# Design review of a minibinder against a gammaproteobacterial thioesterase

The starting design is a 63-residue minibinder that lays two helices against the N-terminal helix of a thioesterase from Gammaproteobacteria.

Target sequence: MYPFIRTLMTLVRAKSRPALAIDGISVMHFRAMPWDIDIFGEVNNGRQLTLFEQGRWDLAVRIGLLSLLKRKGWGLVVAGSSVRYRKRIRMLDAVECRTQCVGVDGRWFYMSQSFWVDGQPCSHALFRTAVTDRGKTLDNAQVTDAIGEQWTHPTPDWVLAWDRADHERPWPPNPLALESV

Starting design: MFDFEDKNGRDEKVYFALTNEMMSRMREHLRRYGHLGPDDVFDIFFQIVDDILEDDEFIDERI

Modelled complex:
Amino acid sequence: MYPFIRTLMTLVRAKSRPALAIDGISVMHFRAMPWDIDIFGEVNNGRQLTLFEQGRWDLAVRIGLLSLLKRKGWGLVVAGSSVRYRKRIRMLDAVECRTQCVGVDGRWFYMSQSFWVDGQPCSHALFRTAVTDRGKTLDNAQVTDAIGEQWTHPTPDWVLAWDRADHERPWPPNPLALESV
Amino acid sequence: MFDFEDKNGRDEKVYFALTNEMMSRMREHLRRYGHLGPDDVFDIFFQIVDDILEDDEFIDERI
């Protein structure tokens, strides 16, 4: 189930937290609750995606993006993701979620997010996101101008490598070619 | 999401206030218009988002 109330809680907390620059790092905390856990006693890979989204909500509020989206009638979409799962997150673990925009090109915002328990990294996600107007992606210069901040960081090489590899992925999807049986 | 070390239980109070607000608006919509569809629920959700962002007293008035 999508966590509507958890999202509202995130927004309430984010509103009272200090503003961030667009290259700022959001750090938020949550506890892995029983309803976040699968039958193996851990936060499963799909649930982690919905929990990562809470970190992007916190960042979006604190950089002024969410208010801007509401004023302009703009949307926010995830166009792709890559997640590395290295260490299990178990029931009642105190989890730290770190969120940072690490790259901006003409179309995409690249969001790096991670979960940490007891100072140890558990999961790392890269999200490719965009701001939209009525279903069409906007030029990010328009978005950063509206926020009132410039983006000057080069996109990290590992993000560019991932993006290049993802562009080679076929659309529509095709199966592995099999020998005739 | 819950801070178990919060002696006043603020996180629980806010959670239930938001749940009650969502449910109350859904019930009122159904009473007024005789139906409640998915678009109505999303409209209610985003109304509450707007209240959170634009009204500094919204939560405190409800806990």

From the binder's first helix, Val14, Tyr15 and Leu18 together cover target Ile5, Leu8 and Met9. From its second, Phe42, Phe45, Ile48, Val49 and Ile52 line up along target Phe4, Leu8, Leu11 and Val12. Salt bridges border this hydrophobic strip, joining binder Asp11, Asp50 and Asp56 to target Arg13, Lys70 and Lys15, respectively.

All structures and binding changes described here are computational predictions, unconfirmed by measurement. Each mutant is built on the baseline, meaning the best design so far, and compared with it.

## Arg10→Tyr + Asp11→Tyr

Introduced into the binder, Arg10→Tyr + Asp11→Tyr improves the predicted affinity. Both swaps lie in the first helix, where position 10 has no lasting target contact before or after. Position 11 trades its salt bridge with target Arg13 for packing against Met9 and Arg13, plausibly because an aromatic ring can cover both long side chains.

The binder's N-terminal loop also shifts: Met1 leaves target Arg6 and Arg13, while binder Asp3 gains a salt bridge to target Arg6, contact with Phe30 and a backbone hydrogen bond to Arg31. This mutant alone cannot separate the two swaps, and both enter the baseline.

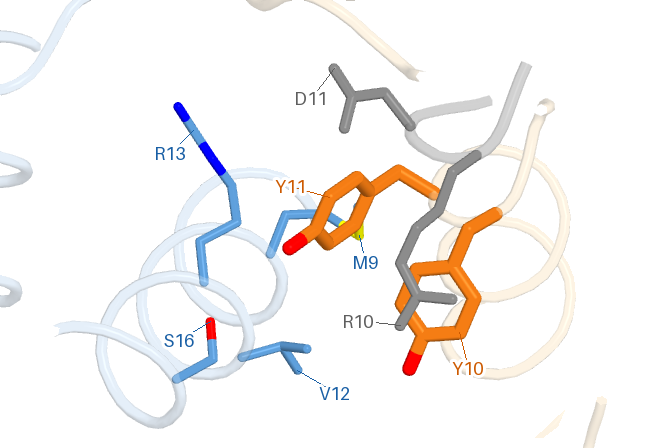
Arg10→Tyr + Asp11→Tyr, with old side chains in gray, new ones in orange, and target Met9, Val12, Arg13 and Ser16 in blue. Throughout, dashed lines are the polar contacts of just the one model drawn; some don't hold up in repeat predictions, and the text doesn't count them.

## Phe46→Met

Benchmarked against the baseline, the Phe46→Met mutant ranks lower for predicted binding and is set aside. Phe46, in the binder's second helix, only grazes target Trp57, and methionine makes no persistent contact. The new contacts of binder Asp3 also disappear. The ring may brace neighbouring side chains, but its slight direct contact hardly explains the loss.

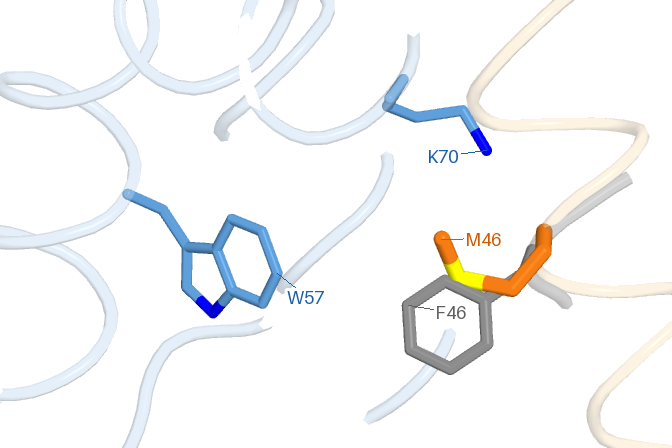
Phe46→Met, shown with target Trp57 and Lys70.

## Asp56→Asn

The binder is changed by Asp56→Asn, and what follows is a large impairment of predicted binding. In the loop after the second helix, the salt bridge to target Lys15 becomes a neutral hydrogen bond. Since the two side chains are nearly the same shape, the lost charge is the likely cause, although the binder's N-terminal loop also rearranges. Asp56 stays.

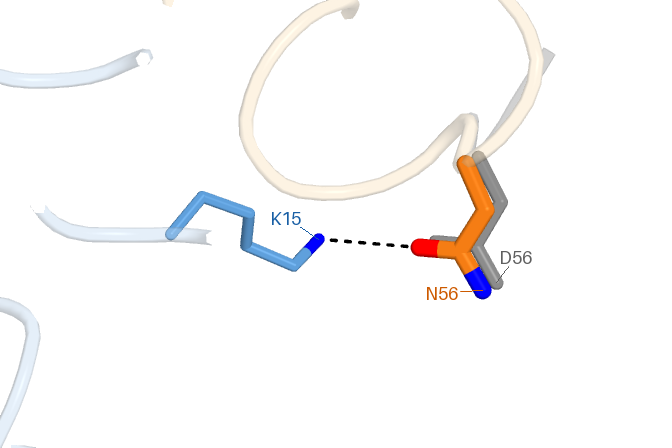
Asp56→Asn, shown with target Lys15.

## Tyr11→Arg

Following Tyr11→Arg, the modelled complex shows severely impaired binding. The ring that lay against target Met9 and Arg13 gives way to a positive charge near Arg13, and binder Asp3 leaves its site. Lost packing and charge repulsion probably both contribute. The baseline keeps Tyr11.

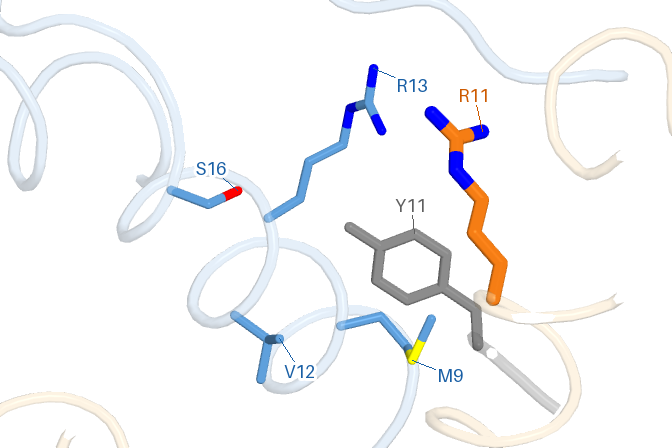
Tyr11→Arg, shown with target Met9, Val12, Arg13 and Ser16.

## Val14→Lys + Val49→Trp

Engagement of the target by the Val14→Lys + Val49→Trp mutant is predicted to wane. In the baseline, binder Val14 touches target Met9 and Val12, whereas lysine keeps only Met9. On the second helix, tryptophan retains valine's contact with target Leu11 and adds Leu8 and Trp57. A charge beside the hydrophobic strip or crowding by the large ring could outweigh that extra reach. Neither swap is kept.

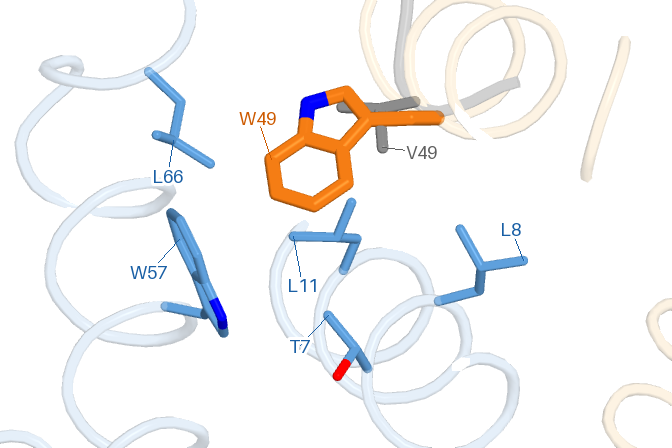
Val49→Trp, shown with target Thr7, Leu8, Leu11, Trp57 and Leu66.

## Asp3→Glu + Val14→Tyr

Introduced together, Asp3→Glu + Val14→Tyr give a predicted affinity that is badly compromised. The mutant cannot be placed reliably on the target, so its contacts are unknown. Glutamate might overshoot the site at target Arg6, Phe30, Arg31 and Met33, or tyrosine might be too large for valine's place on target Met9 and Val12. The baseline stands.

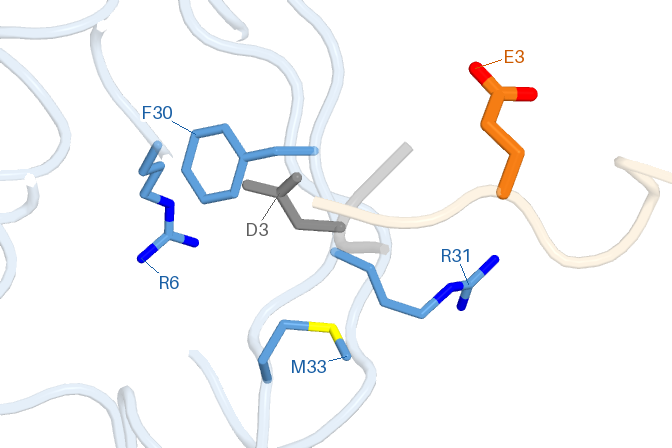
Asp3→Glu, with the mutant laid onto the baseline's pose beside target Arg6, Phe30, Arg31 and Met33.

## Tyr15→Arg + Asp55→Asn

Set against the baseline, the Tyr15→Arg + Asp55→Asn mutant ranks about equally for predicted binding and is not adopted. Binder Arg15 loses tyrosine's contact with target Ile5 but still meets Met9, perhaps through its aliphatic stem. Binder loop position 55 merely brushes target Lys15 in either form. Binder Asp3 again leaves target Arg6, Phe30 and Arg31, here for Arg13, so that departure need not bring a net cost.

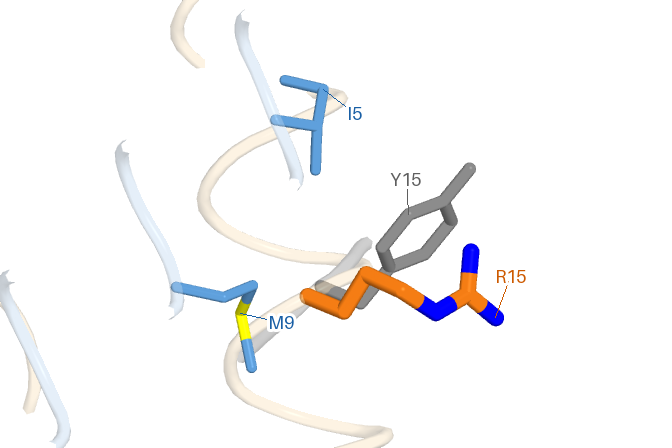
Tyr15→Arg, shown with target Ile5 and Met9.

## Phe4→Tyr + Phe45→Met

The binder is changed by Phe4→Tyr + Phe45→Met, and the computed result is a steep fall in binding. Binder residue 4, in the N-terminal loop, moves from target Met9 and Arg13 to Arg31 and Ala94. Binder Met45 still reaches target Phe4 and Leu8 but loses Thr7. A flexible chain may cover this surface less well than a ring, though the loop's move could matter as much. Both swaps are dropped.

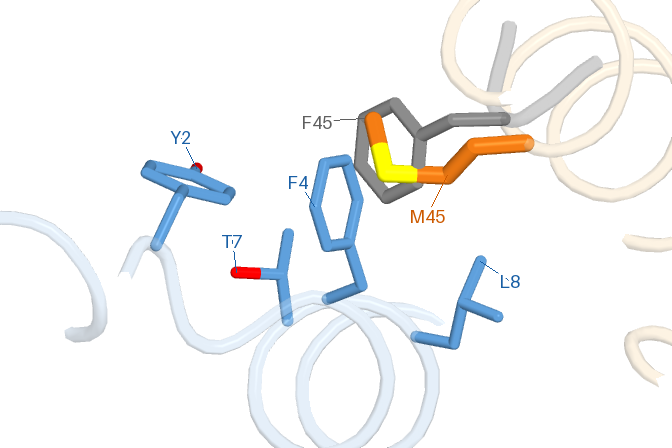
Phe45→Met, shown with target Tyr2, Phe4, Thr7 and Leu8.

## Tyr11→Asp

Following Tyr11→Asp, the complex shows much weaker predicted binding. Aspartate restores the salt bridge to target Arg13 and touches Met9, and the binder's N-terminal loop regains several starting contacts. Because binder Tyr10 remains, this reversal points to Tyr11 as the source of the earlier gain. Broad packing seems worth more here than an ion pair, and Tyr11 stays.

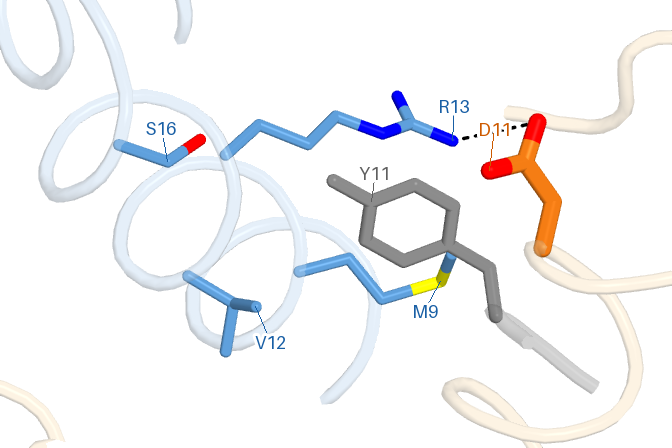
Tyr11→Asp, shown with target Met9, Val12, Arg13 and Ser16.

## Met22→Ile + Ile52→Asp

Predicted engagement by the Met22→Ile + Ile52→Asp mutant wanes sharply, and no trustworthy bound arrangement emerges. In the baseline, first-helix Met22 rests on target Phe4, while binder Ile52 sits among target Leu8, Leu11 and Val12, with a backbone hydrogen bond to Lys15. Burying a carboxylate among those nonpolar side chains is the likelier problem, but the swaps are not tested apart. Neither is carried forward.

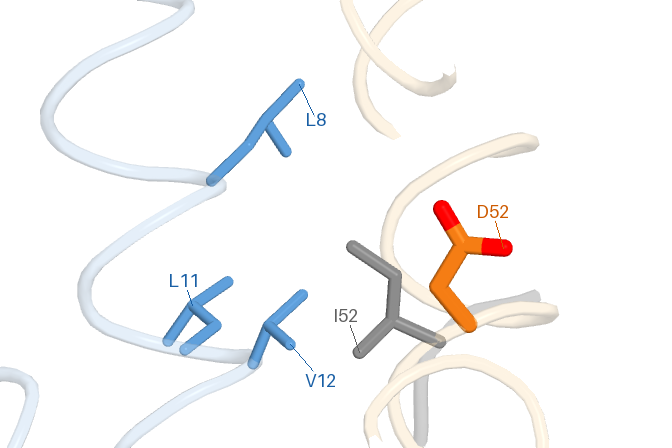
Ile52→Asp, with the mutant laid onto the baseline's pose beside target Leu8, Leu11 and Val12.

## Phe42→Arg

Introduced into the binder's second helix, Phe42→Arg compromises the predicted affinity. Phenylalanine lies against target Phe4, whereas arginine finds no stable partner. No other contacts change, so the loss of ring-to-ring packing is the simplest explanation. The baseline retains Phe42.

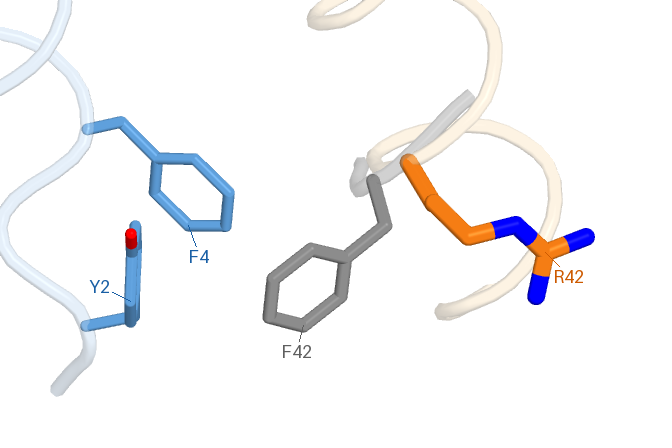
Phe42→Arg, shown with target Tyr2 and Phe4.

## Met26→Gln

Benchmarked against the baseline, the Met26→Gln mutant ranks higher for predicted binding. Neither side chain at this first-helix position keeps in touch with the target. Elsewhere, binder Met22 gains target Leu8, binder Phe4 gains target Arg31, and binder Asp3 leaves its site. The polar, helix-friendly glutamine may let the helix settle differently, but the contacts do not establish a mechanism. Gln26 joins Tyr10 and Tyr11 in the baseline.

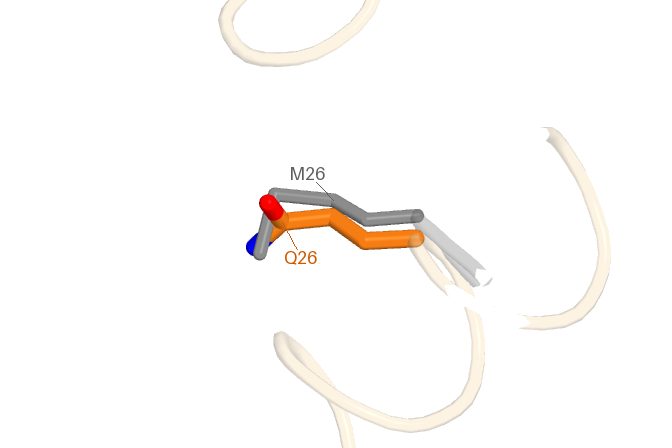
Met26→Gln, with no target residue near enough to be drawn.

## Tyr11→Arg with Gln26 in place

The new baseline is changed by Tyr11→Arg, and impairment of predicted binding follows. Where tyrosine covers target Met9 and Arg13, arginine only skims Met9. The penalty is smaller than before and comes without a close approach of like charges, suggesting that lost packing is costly in itself. The swap is discarded.

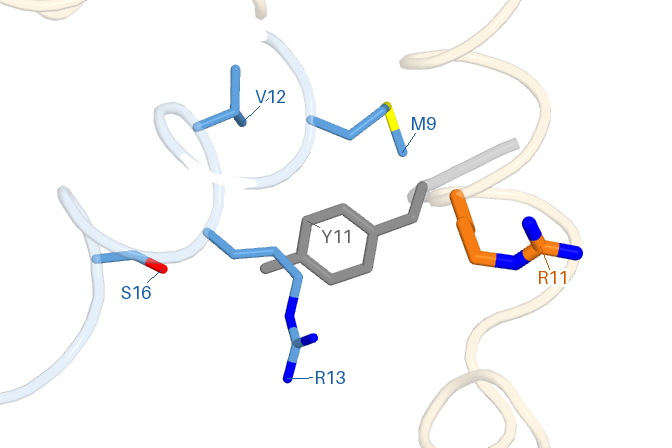
Tyr11→Arg, drawn beside target Met9, Val12, Arg13 and Ser16.

## Tyr11→Asp + Thr19→Ser

Following Tyr11→Asp + Thr19→Ser, the modelled complex shows impaired binding. Binder Asp11 again touches target Met9 and pairs with Arg13, while first-helix position 19 stays at the fringe of target Ile5. The result fits the earlier preference for tyrosine, although serine may contribute. The baseline is unchanged.

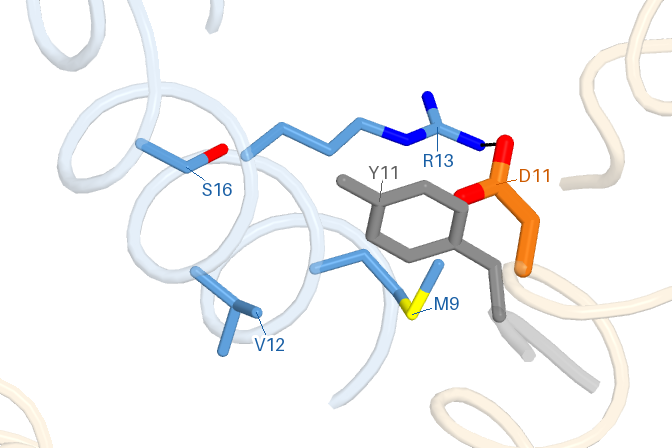
Tyr11→Asp, drawn beside target Met9, Val12, Arg13 and Ser16.

## Val14→Ile

Engagement of the target by the Val14→Ile mutant is computed to weaken. Isoleucine meets target Met9 and Val12 just as valine does. Binder Asp3 returns to target Arg6, Phe30 and Arg31, and binder Phe4 lets go of that last residue. These contacts offer no clear cause, though the site may be too snug for an extra carbon. Val14 stays.

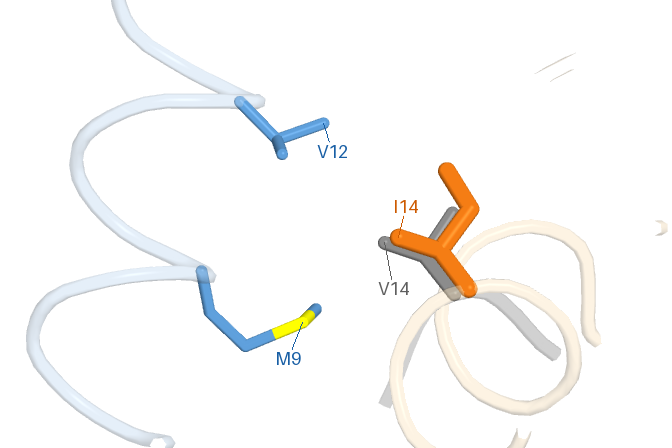
Val14→Ile, shown with target Met9 and Val12.

## Ile48→Met

Introduced into the binder, Ile48→Met leaves the predicted affinity roughly conserved. Both side chains reach target Leu8 from the second helix, although binder Met22 loses its own contact with that leucine. The position appears to accept either hydrophobic shape, and the swap is not adopted.

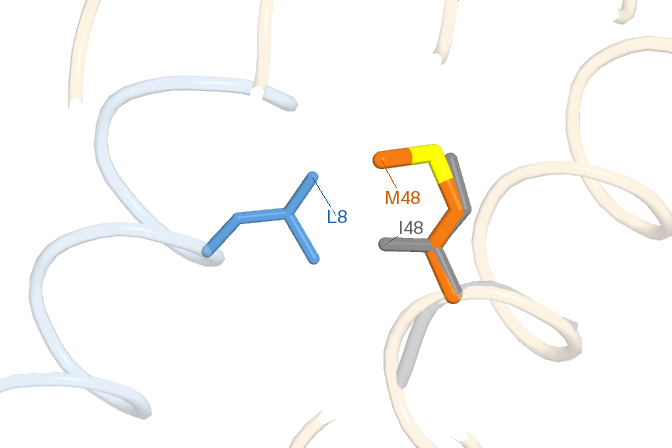
Ile48→Met, shown with target Leu8.

## Arg10→Tyr + Asp11→Tyr + Met26→Gln

The best design overall carries these three swaps. Its predicted binding is far better than that of the starting design, and its interface is modelled with confidence.

Final design: MFDFEDKNGYYEKVYFALTNEMMSRQREHLRRYGHLGPDDVFDIFFQIVDDILEDDEFIDERI

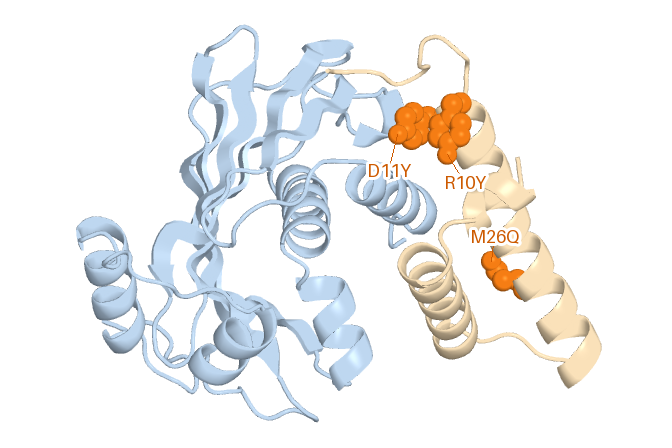
The whole final complex, with the target in pale blue, the binder in pale orange, and the side chains from Arg10→Tyr + Asp11→Tyr + Met26→Gln as orange spheres.

## What this target wants from a binder

The predictions favor hydrophobic cover along the target's N-terminal helix. Binder Phe42 and Phe45 supply rings at target Phe4, and binder Leu18, Met22, Ile48, Val49 and Ile52 supply nonpolar chains around target Leu8, Met9, Leu11 and Val12. Single swaps support tyrosine at binder position 11, compact valine at 14, phenylalanine at 42 and a negative charge at 56, facing target Lys15. They also favor binder Gln26 and Phe46, despite little or no direct contact.

Binder position 48 accepts methionine, and 15 and 55 tolerate the pair of swaps tried. The contacts of binder Asp3 come and go without tracking predicted binding, so they make a poor guide.

The predictions argue against either charge at binder position 11, added bulk at 14, arginine at 42 and loss of the charge at 56. Methionine at 45, tryptophan at 49 and aspartate at 52 also look best avoided, though that evidence comes only from paired swaps.